# Minibinder variants against a bacterial histidine kinase

The starting design is a 90-residue minibinder that lays its fourth strand alongside a strand of its target, a bacterial histidine kinase (possibly a single domain of it). Nothing here has been assayed: all structures and binding outcomes are model predictions.

Target sequence: MLKKILIVDDSPVARLILKKCLPQDRDFTFLDAGNGQEGVEIFEKENPDLVFMDLTMPVMNGMQALEIIKKKNNNALVIVVTADIQSKSLMEVAKLGALMVLKKPPTQEKAEKAIRKAEEAFSERGSI

Starting design: SKSRFVIKLYAEDSKGNVLRLELEYLLENGRPSLVGIRSTSPIDPKIIEEYRRKVKGATYNEIIESAIQFIKDIGVNDEDLEEMEFRLRQ

A model of the two together, with the target as the first chain:
């Protein structure tokens, strides 16, 4: 069952907004990272079930972090959250193996849907 | 071996018109074929046929590129995209 969620975003306010949009009837454990490098380090240590990844961050951007995470575990579930969905960024994110791309700011409805999709993907990867 | 790859899209324009699109591919021995298109709006069959031909025998990257172009060809603007999902299924 999906329980441990890593949120990688350099804005503490953005991380809080996302947490409040996620389903409140789950028993989630949240991990926070303020940049891509911190996100990668926490991913290695904690092995989260799901990662929400902002693309634009200082130190290491989300595209770089996504690539590193997927190389370490090609089954890692990563949802990209971005201010704009542009065809070029979308192509790169898809080629790197992200599960989904969502437009900021998340809404409760979109975040609930994203969690349901992540739960489906999580249960299917357990079958492999 | 057989597996399925699915691309799903949700778009909403400024007037509140919604498009939900699903593109489903069957991967047999690494060879993709388009096996399903599901849409909440009608799509010009000519565009569908052109897209089907492009994805036959394509690599994963070529499928992604063609799918993004298909979305543009059916009239979805970048600004209207709200989410996309890329899913490998067994």
């Amino acid at each position: 069952m999906l329980k441990k969620i890593l949120i990688v975003d350099d804005s503490p306010v953005a991380r809080l907004i996302l947490k409040k949009c996620l389903p409140q009837d789950r028993d989630f454990t949240f991990l926070d990272a303020g940049n891509g490098q911190e996100g990668v380090e926490i991913f290695e240590k904690e092995n989260p079930d799901l990662v929400f990844m902002d693309l634009t961050m200082p130190v290491m951007n989300g595209m770089q972090a996504l690539e590193i995470i997927k190389k370490k575990n090609n089954n890692a579930l990563v949802i990209v959250v971005t201010a704009d969905i542009q065809s070029k960024s979308l192509m790169e994110v898809a080629k790197l193996g992200a599960l989904m791309v969502l437009k900021k700011p998340p809404t409760q409805e979109k975040a609930e849907k994203a969690i349901r999709k992540a739960e489906e993907a999580f249960s299917e990867r357990g079958s492999i | 071996s057989k597996s399925r790859f699915v691309i799903k899209l949700y778009a909403e324009d400024s007037k509140g018109n919604v498009l939900r699109l699903e593109l489903e591919y069957l991967l047999e021995n690494g060879r993709p074929s388009l096996v399903g298109i599901r849409s909440t709006s009608p799509i010009d069959p000519k565009i569908i046929e052109e897209y089907r031909r492009k994805v036959k025998g394509a690599t994963y990257n070529e499928i992604i590129e063609s799918a993004i172009q298909f979305i543009k060809d059916i009239g979805v603007n970048d600004e209207d995209l709200e989410e996309m999902e890329f899913r490998l299924r067994q």

Binder residues Glu82, Met84 and Phe86 form backbone hydrogen bonds with target Lys103, Val101 and Leu99, respectively. On one side of these paired strands, the binder's second helix rests on the target helix carrying Ser87, Leu90, Met91, Ala94 and Lys95. On the other, charged binder side chains meet the target's helical surface from Lys110 to Glu124. Every change is made in the binder, on the best design so far, called the incumbent.

## The second helix and the pairing strand

The Ile68 to Asn variant is predicted to bind far less strongly than the incumbent. Isoleucine sits against target Ser87, Leu90 and Met91, whereas the variant cannot be placed reliably on the target. A polar amide is probably a poor partner for this largely nonpolar patch.

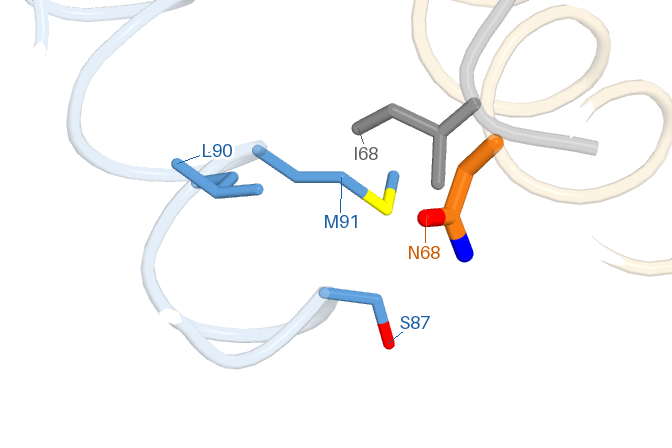
Ile68 to Asn, with the old side chain in gray, the new one in orange, and target Ser87, Leu90 and Met91 in blue. Each close-up shows one of several predicted models, with close polar atoms joined by dashes; some don't hold up in repeat predictions, and the text doesn't count them.

For predicted binding, Arg87 to Phe is very harmful. Arginine lies against target Glu120 and Ala121 and forms salt bridges with Glu120 and Glu124. The variant has no dependable bound arrangement, plausibly because a phenyl ring offers those carboxylates neither charge nor hydrogen bonds.

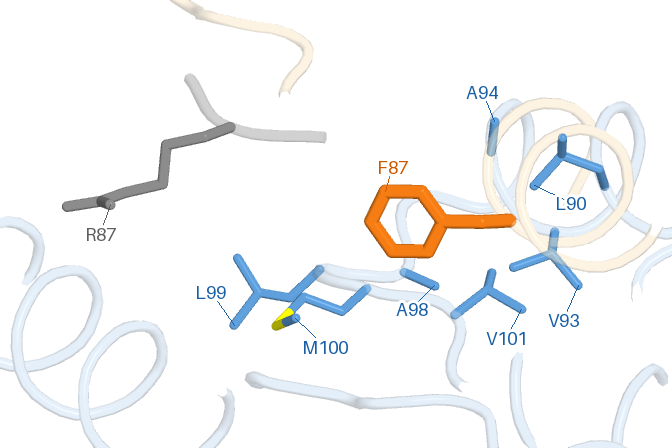
Arg87 to Phe, laid onto the earlier design's pose, with target residues including Leu99, Met100 and Val101.

For Lys72 to Tyr, modelled binding is steady, and lysine stays. A hydrogen bond to target Ser87 gives way to packing against the same residue. Binder Asp78 also loses its hydrogen bonds to that serine, and binder Phe86 its contact with target Leu90, so these interactions seem dispensable or offset by the ring.

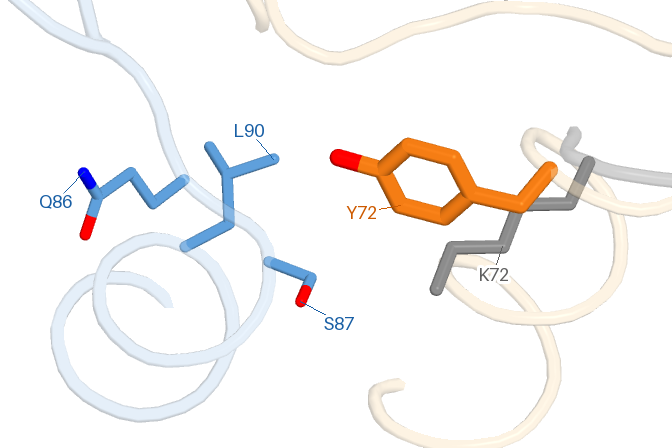
Lys72 to Tyr beside target Gln86, Ser87 and Leu90.

The variant combining Met84 to Arg and Phe86 to Gln is expected to engage the target far less strongly than the incumbent. Both original side chains touch target Leu90, and the phenylalanine also reaches Ala94. No trustworthy complex emerges with the replacements. Burying polar groups here is probably costly, though the blame cannot be divided between them.

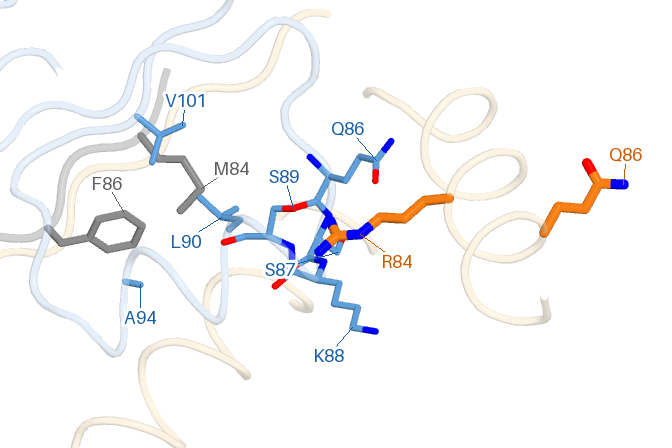
Met84 to Arg and Phe86 to Gln, laid onto the earlier design's pose, with target residues including Leu90, Ala94 and Val101.

With Glu82 to Tyr, the computed association deteriorates. The backbone hydrogen bond to target Lys103 survives, but salt bridges to Lys103 and Lys110 are exchanged for packing on Lys110. Among other shifts, binder Glu12 gains a bridge to target Lys110, while binder Glu65 loses its bridge to target Lys95. The gains apparently fail to replace an acid at position 82.

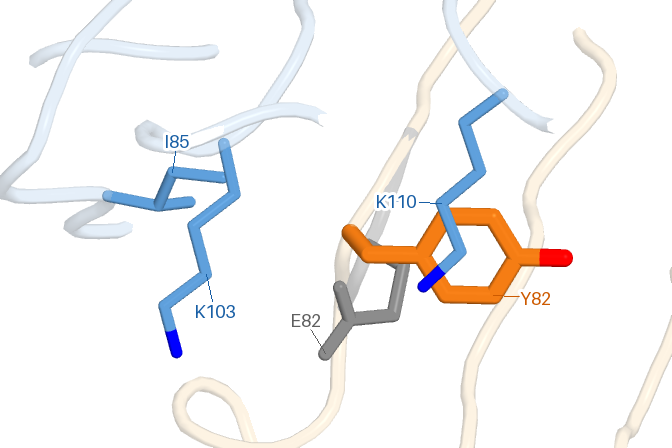
Glu82 to Tyr with target Ile85, Lys103 and Lys110.

As a result of Asn61 to Gln, predicted affinity is neither gained nor lost, and the starting design remains the incumbent. Either amide rests against target Lys95. Binder Glu65 loses its salt bridge to that lysine, which suggests the bridge is not essential.

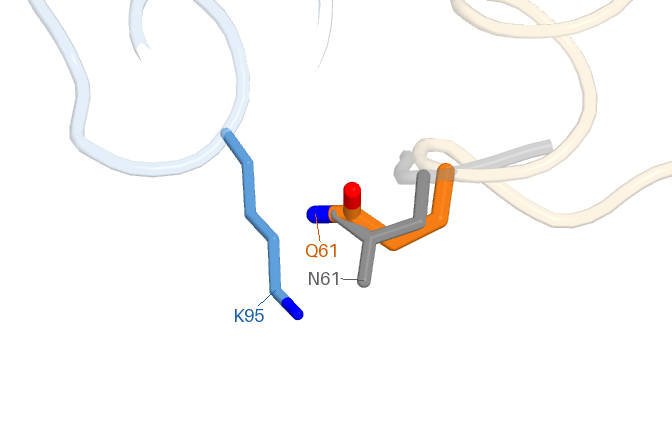
Asn61 to Gln next to target Lys95.

## The rim and the nonpolar center

The Arg89 to Tyr variant is predicted to bind more strongly and becomes the incumbent. Near the end of the pairing strand, arginine only grazes target Glu120 and Glu124, whereas tyrosine settles against Glu124. A ring in real contact may be worth more than a complementary charge that hardly engages.

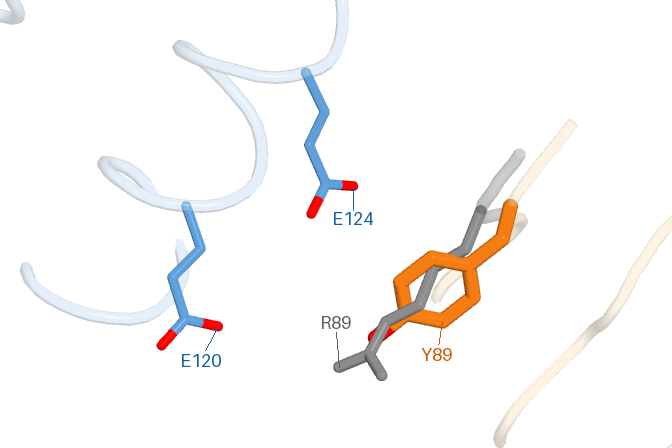
Arg89 to Tyr with target Glu120 and Glu124.

Together, Lys8 to Arg and Tyr60 to Arg are beneficial for modelled binding, and both are carried forward. Position 8, on the first strand, still holds a positive charge near target Lys117. Position 60, on the second helix, gives up a hydrogen bond to the backbone of target Ala94 and now only brushes Ala94 and Lys95. Binder Ile64 also loses contact with target Met91. These contacts do not explain the gain, and neither change can be credited alone.

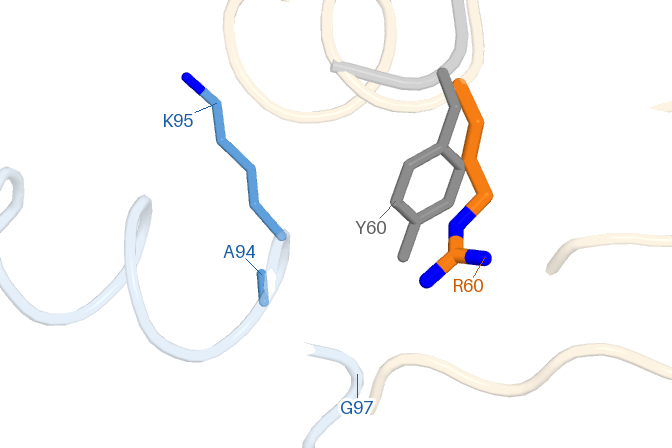
Tyr60 to Arg near target Ala94, Lys95 and Gly97.

For Arg8 to Glu with Asn61 to Ile, predicted binding is lower. Glutamate turns the like-charge approach to target Lys117 into a salt bridge, and isoleucine touches target Lys95 as asparagine does. Binder Glu65, however, loses both its packing and its bridge with Lys95. An attractive new charge pair does not guarantee a better variant.

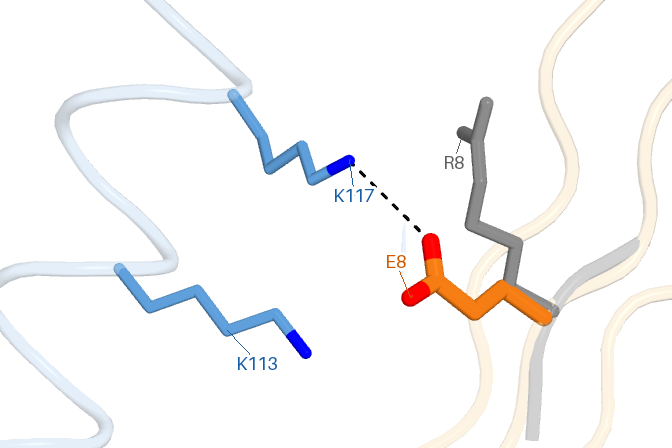
Arg8 to Glu with target Lys113 and Lys117.

The Phe86 to Tyr variant is computed to engage the target less strongly than the incumbent. Strand pairing and contact with target Ala94 persist, but packing on target Leu90 becomes a hydrogen bond to its backbone. Binder Asp78 and Tyr89 also lose packing on target Ser87 and Glu124, respectively. The new bond may not repay the cost of taking a hydroxyl out of water.

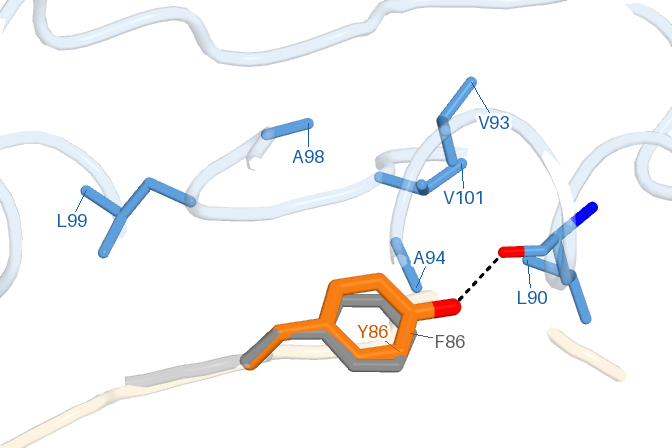
Phe86 to Tyr among target Leu90, Val93, Ala94, Ala98, Leu99 and Val101.

With Asn61 to Ile alone, the modelled association weakens. Both side chains lie against target Lys95, so the contacts offer no clear cause. Since glutamine is tolerated, the site may prefer a polar residue. This change could also account for the loss seen alongside Arg8 to Glu, whose own effect remains unknown.

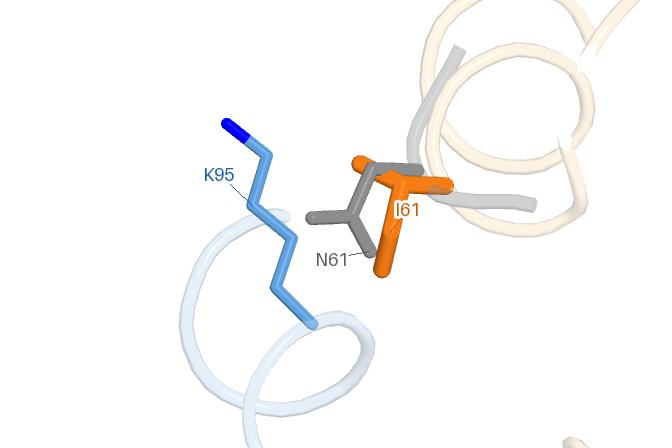
Asn61 to Ile beside target Lys95.

## The loops and the helix face

Asn29 to Asp brings neither gain nor loss in predicted affinity and is not kept. Neither residue makes lasting contact with the target from this loop, which probably explains why the added charge matters little.

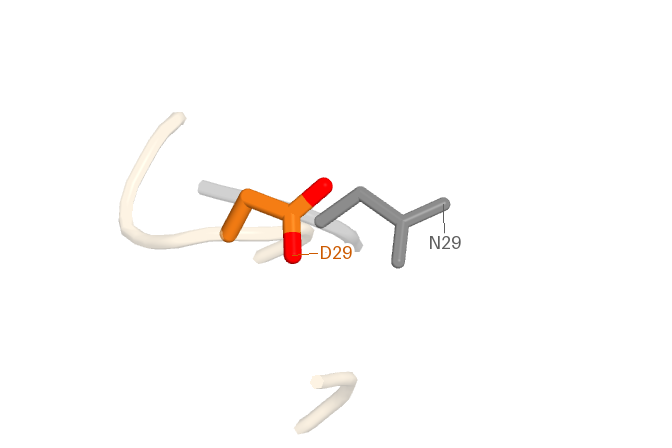
Asn29 to Asp, with no target residue near enough to draw.

The Glu65 to Arg variant is expected to bind less strongly than the incumbent. Arginine still touches target Met91 but lacks the packing and salt bridge with Lys95, and binder Asp78 loses its packing on target Ser87. Because Asn61 to Gln sheds the same bridge harmlessly, lost packing or repulsion from the lysine is a likelier cause than the missing bridge alone.

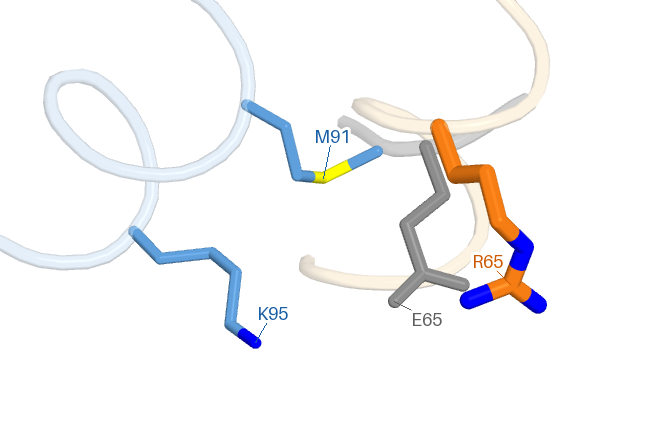
Glu65 to Arg with target Met91 and Lys95.

For computed binding, Leu81 to Ile is beneficial, and the variant becomes the incumbent. In the loop just before the pairing strand, either residue leans on target Ile85. Elsewhere, binder Phe86 loses contact with target Leu90. The contacts leave the gain unexplained, although a beta-branched residue might favor an extended backbone leading into the strand.

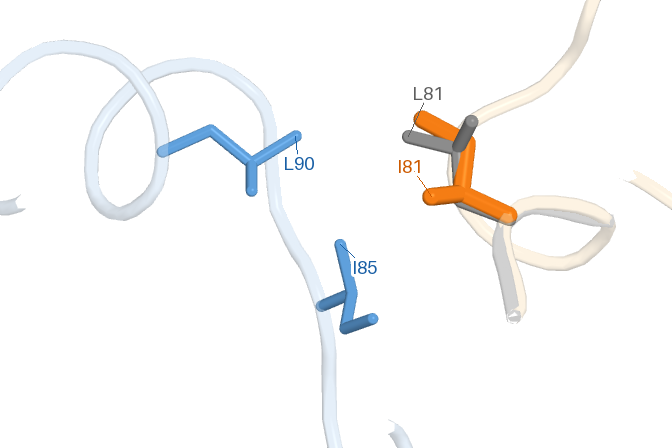
Leu81 to Ile near target Ile85 and Leu90.

## Both faces of the pairing strand

For Met84 to Gln, predicted binding is lower. Backbone pairing with target Val101 holds, but the side chain no longer rests on Leu90, while binder Glu83 gains contact with target Lys110. Glutamine is close to methionine in length, so nonpolar character is probably what counts here.

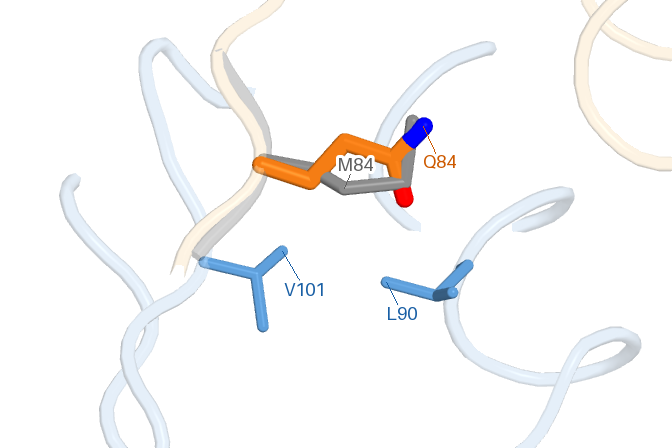
Met84 to Gln with target Leu90 and Val101.

The Phe86 to Leu variant is modelled as engaging the target less strongly than the incumbent. Leucine keeps the contact with target Ala94 and the backbone bond to Leu99, and binder Ile64 and Glu83 even regain packing on target Met91 and Lys113, respectively. No lost contact explains the result. Taken with the tyrosine variant, it suggests a space best filled by a large ring without a polar group.

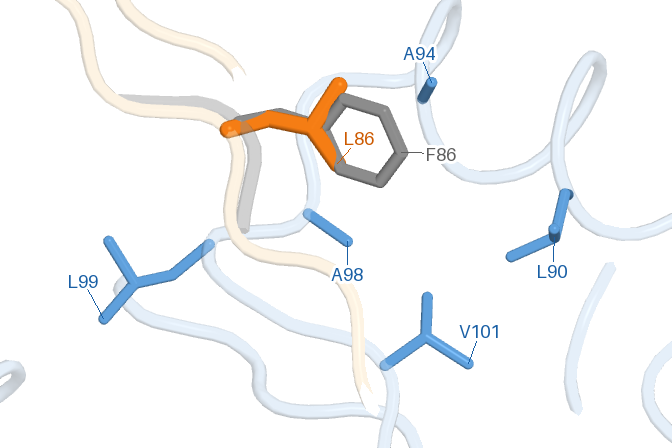
Phe86 to Leu among target Leu90, Ala94, Ala98, Leu99 and Val101.

With Arg87 to His, the predicted association holds, and arginine stays. Histidine gives up both salt bridges but still lies against target Glu120 and Ala121, adds contact with Leu99 and hydrogen-bonds to Glu124. Given the large loss with phenylalanine, a ring seems acceptable provided it can offer the acids a polar partner.

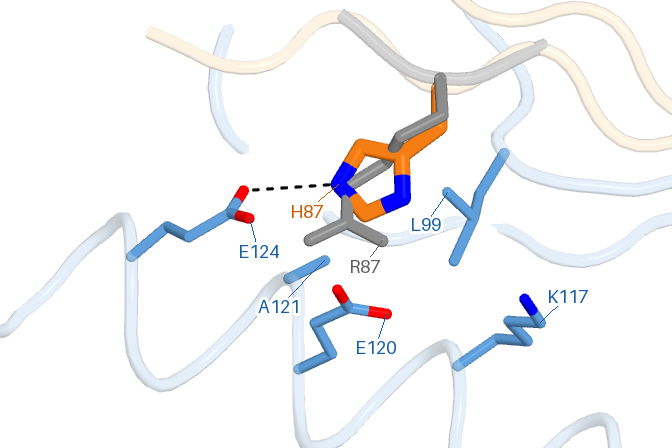
Arg87 to His with target Leu99, Lys117, Glu120, Ala121 and Glu124.

Glu82 to Asp leaves computed affinity about where it is, so glutamate remains. The shorter acid keeps the backbone bond to target Lys103 but loses its packing and salt bridge there. It retains the bridge to target Lys110 and now rests against that residue. Set beside the tyrosine variant, this suggests that negative charge matters more than reaching both lysines.

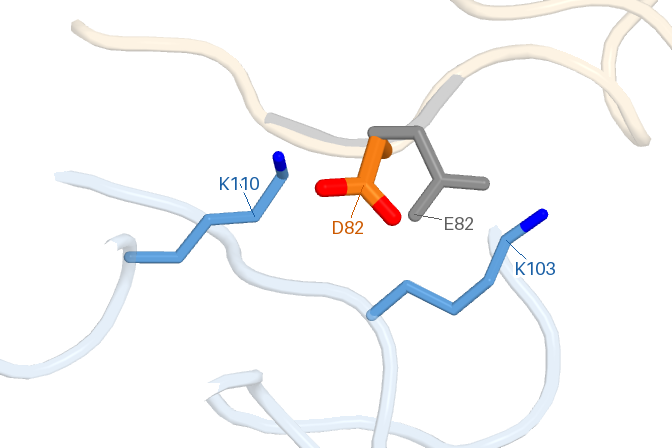
Glu82 to Asp with target Lys103 and Lys110.

## The first helix

The Ile48 to Val variant is predicted to bind about as strongly as the incumbent and is not adopted. Neither side chain has a persistent contact with the target, and the binder's first helix appears to tolerate one carbon less.

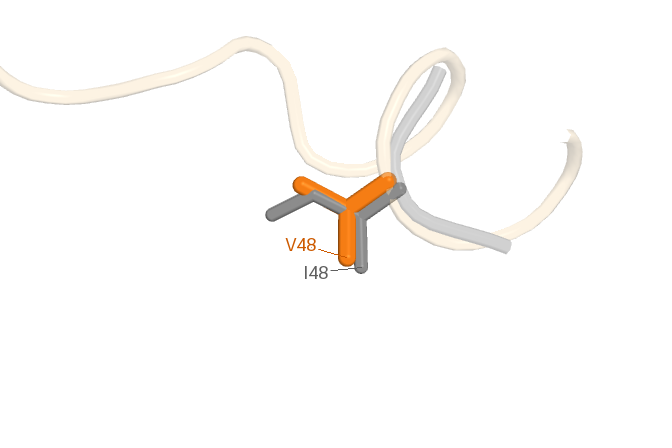
Ile48 to Val, with no target residue close enough to show.

## The whole interface

The best design overall carries Lys8 to Arg, Tyr60 to Arg, Leu81 to Ile and Arg89 to Tyr. It is predicted to bind far better than the starting design, and its interface is modelled with confidence.

Final design: SKSRFVIRLYAEDSKGNVLRLELEYLLENGRPSLVGIRSTSPIDPKIIEEYRRKVKGATRNEIIESAIQFIKDIGVNDEDIEEMEFRLYQ

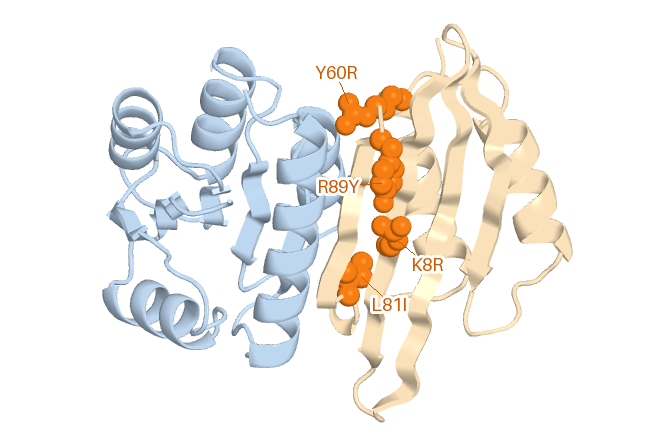
The final complex, with the target in pale blue, the binder in pale orange, and side chains that differ from the start as orange spheres.

The predictions favor a binder that pairs a strand with target Leu99 to Lys103 and covers the neighboring Leu90, Met91 and Ala94 with nonpolar side chains. On this binder, that means isoleucine at 68, methionine at 84 and phenylalanine at 86. At the edges, they prefer isoleucine at 81 against target Ile85 and tyrosine at 89 against target Glu124. Arginines at binder positions 8 and 60 are supported only as a pair.

Around that center, the predictions favor matching the target's polar groups: an acid at binder position 82 toward target Lys110, arginine or histidine at 87 toward target Glu120 and Glu124, and glutamate at 65 with an amide at 61 beside target Lys95. They argue against polar replacements at binder positions 68, 84 and 86, a smaller side chain at 86, phenylalanine at 87, tyrosine at 82, isoleucine at 61 and a reversed charge at 65.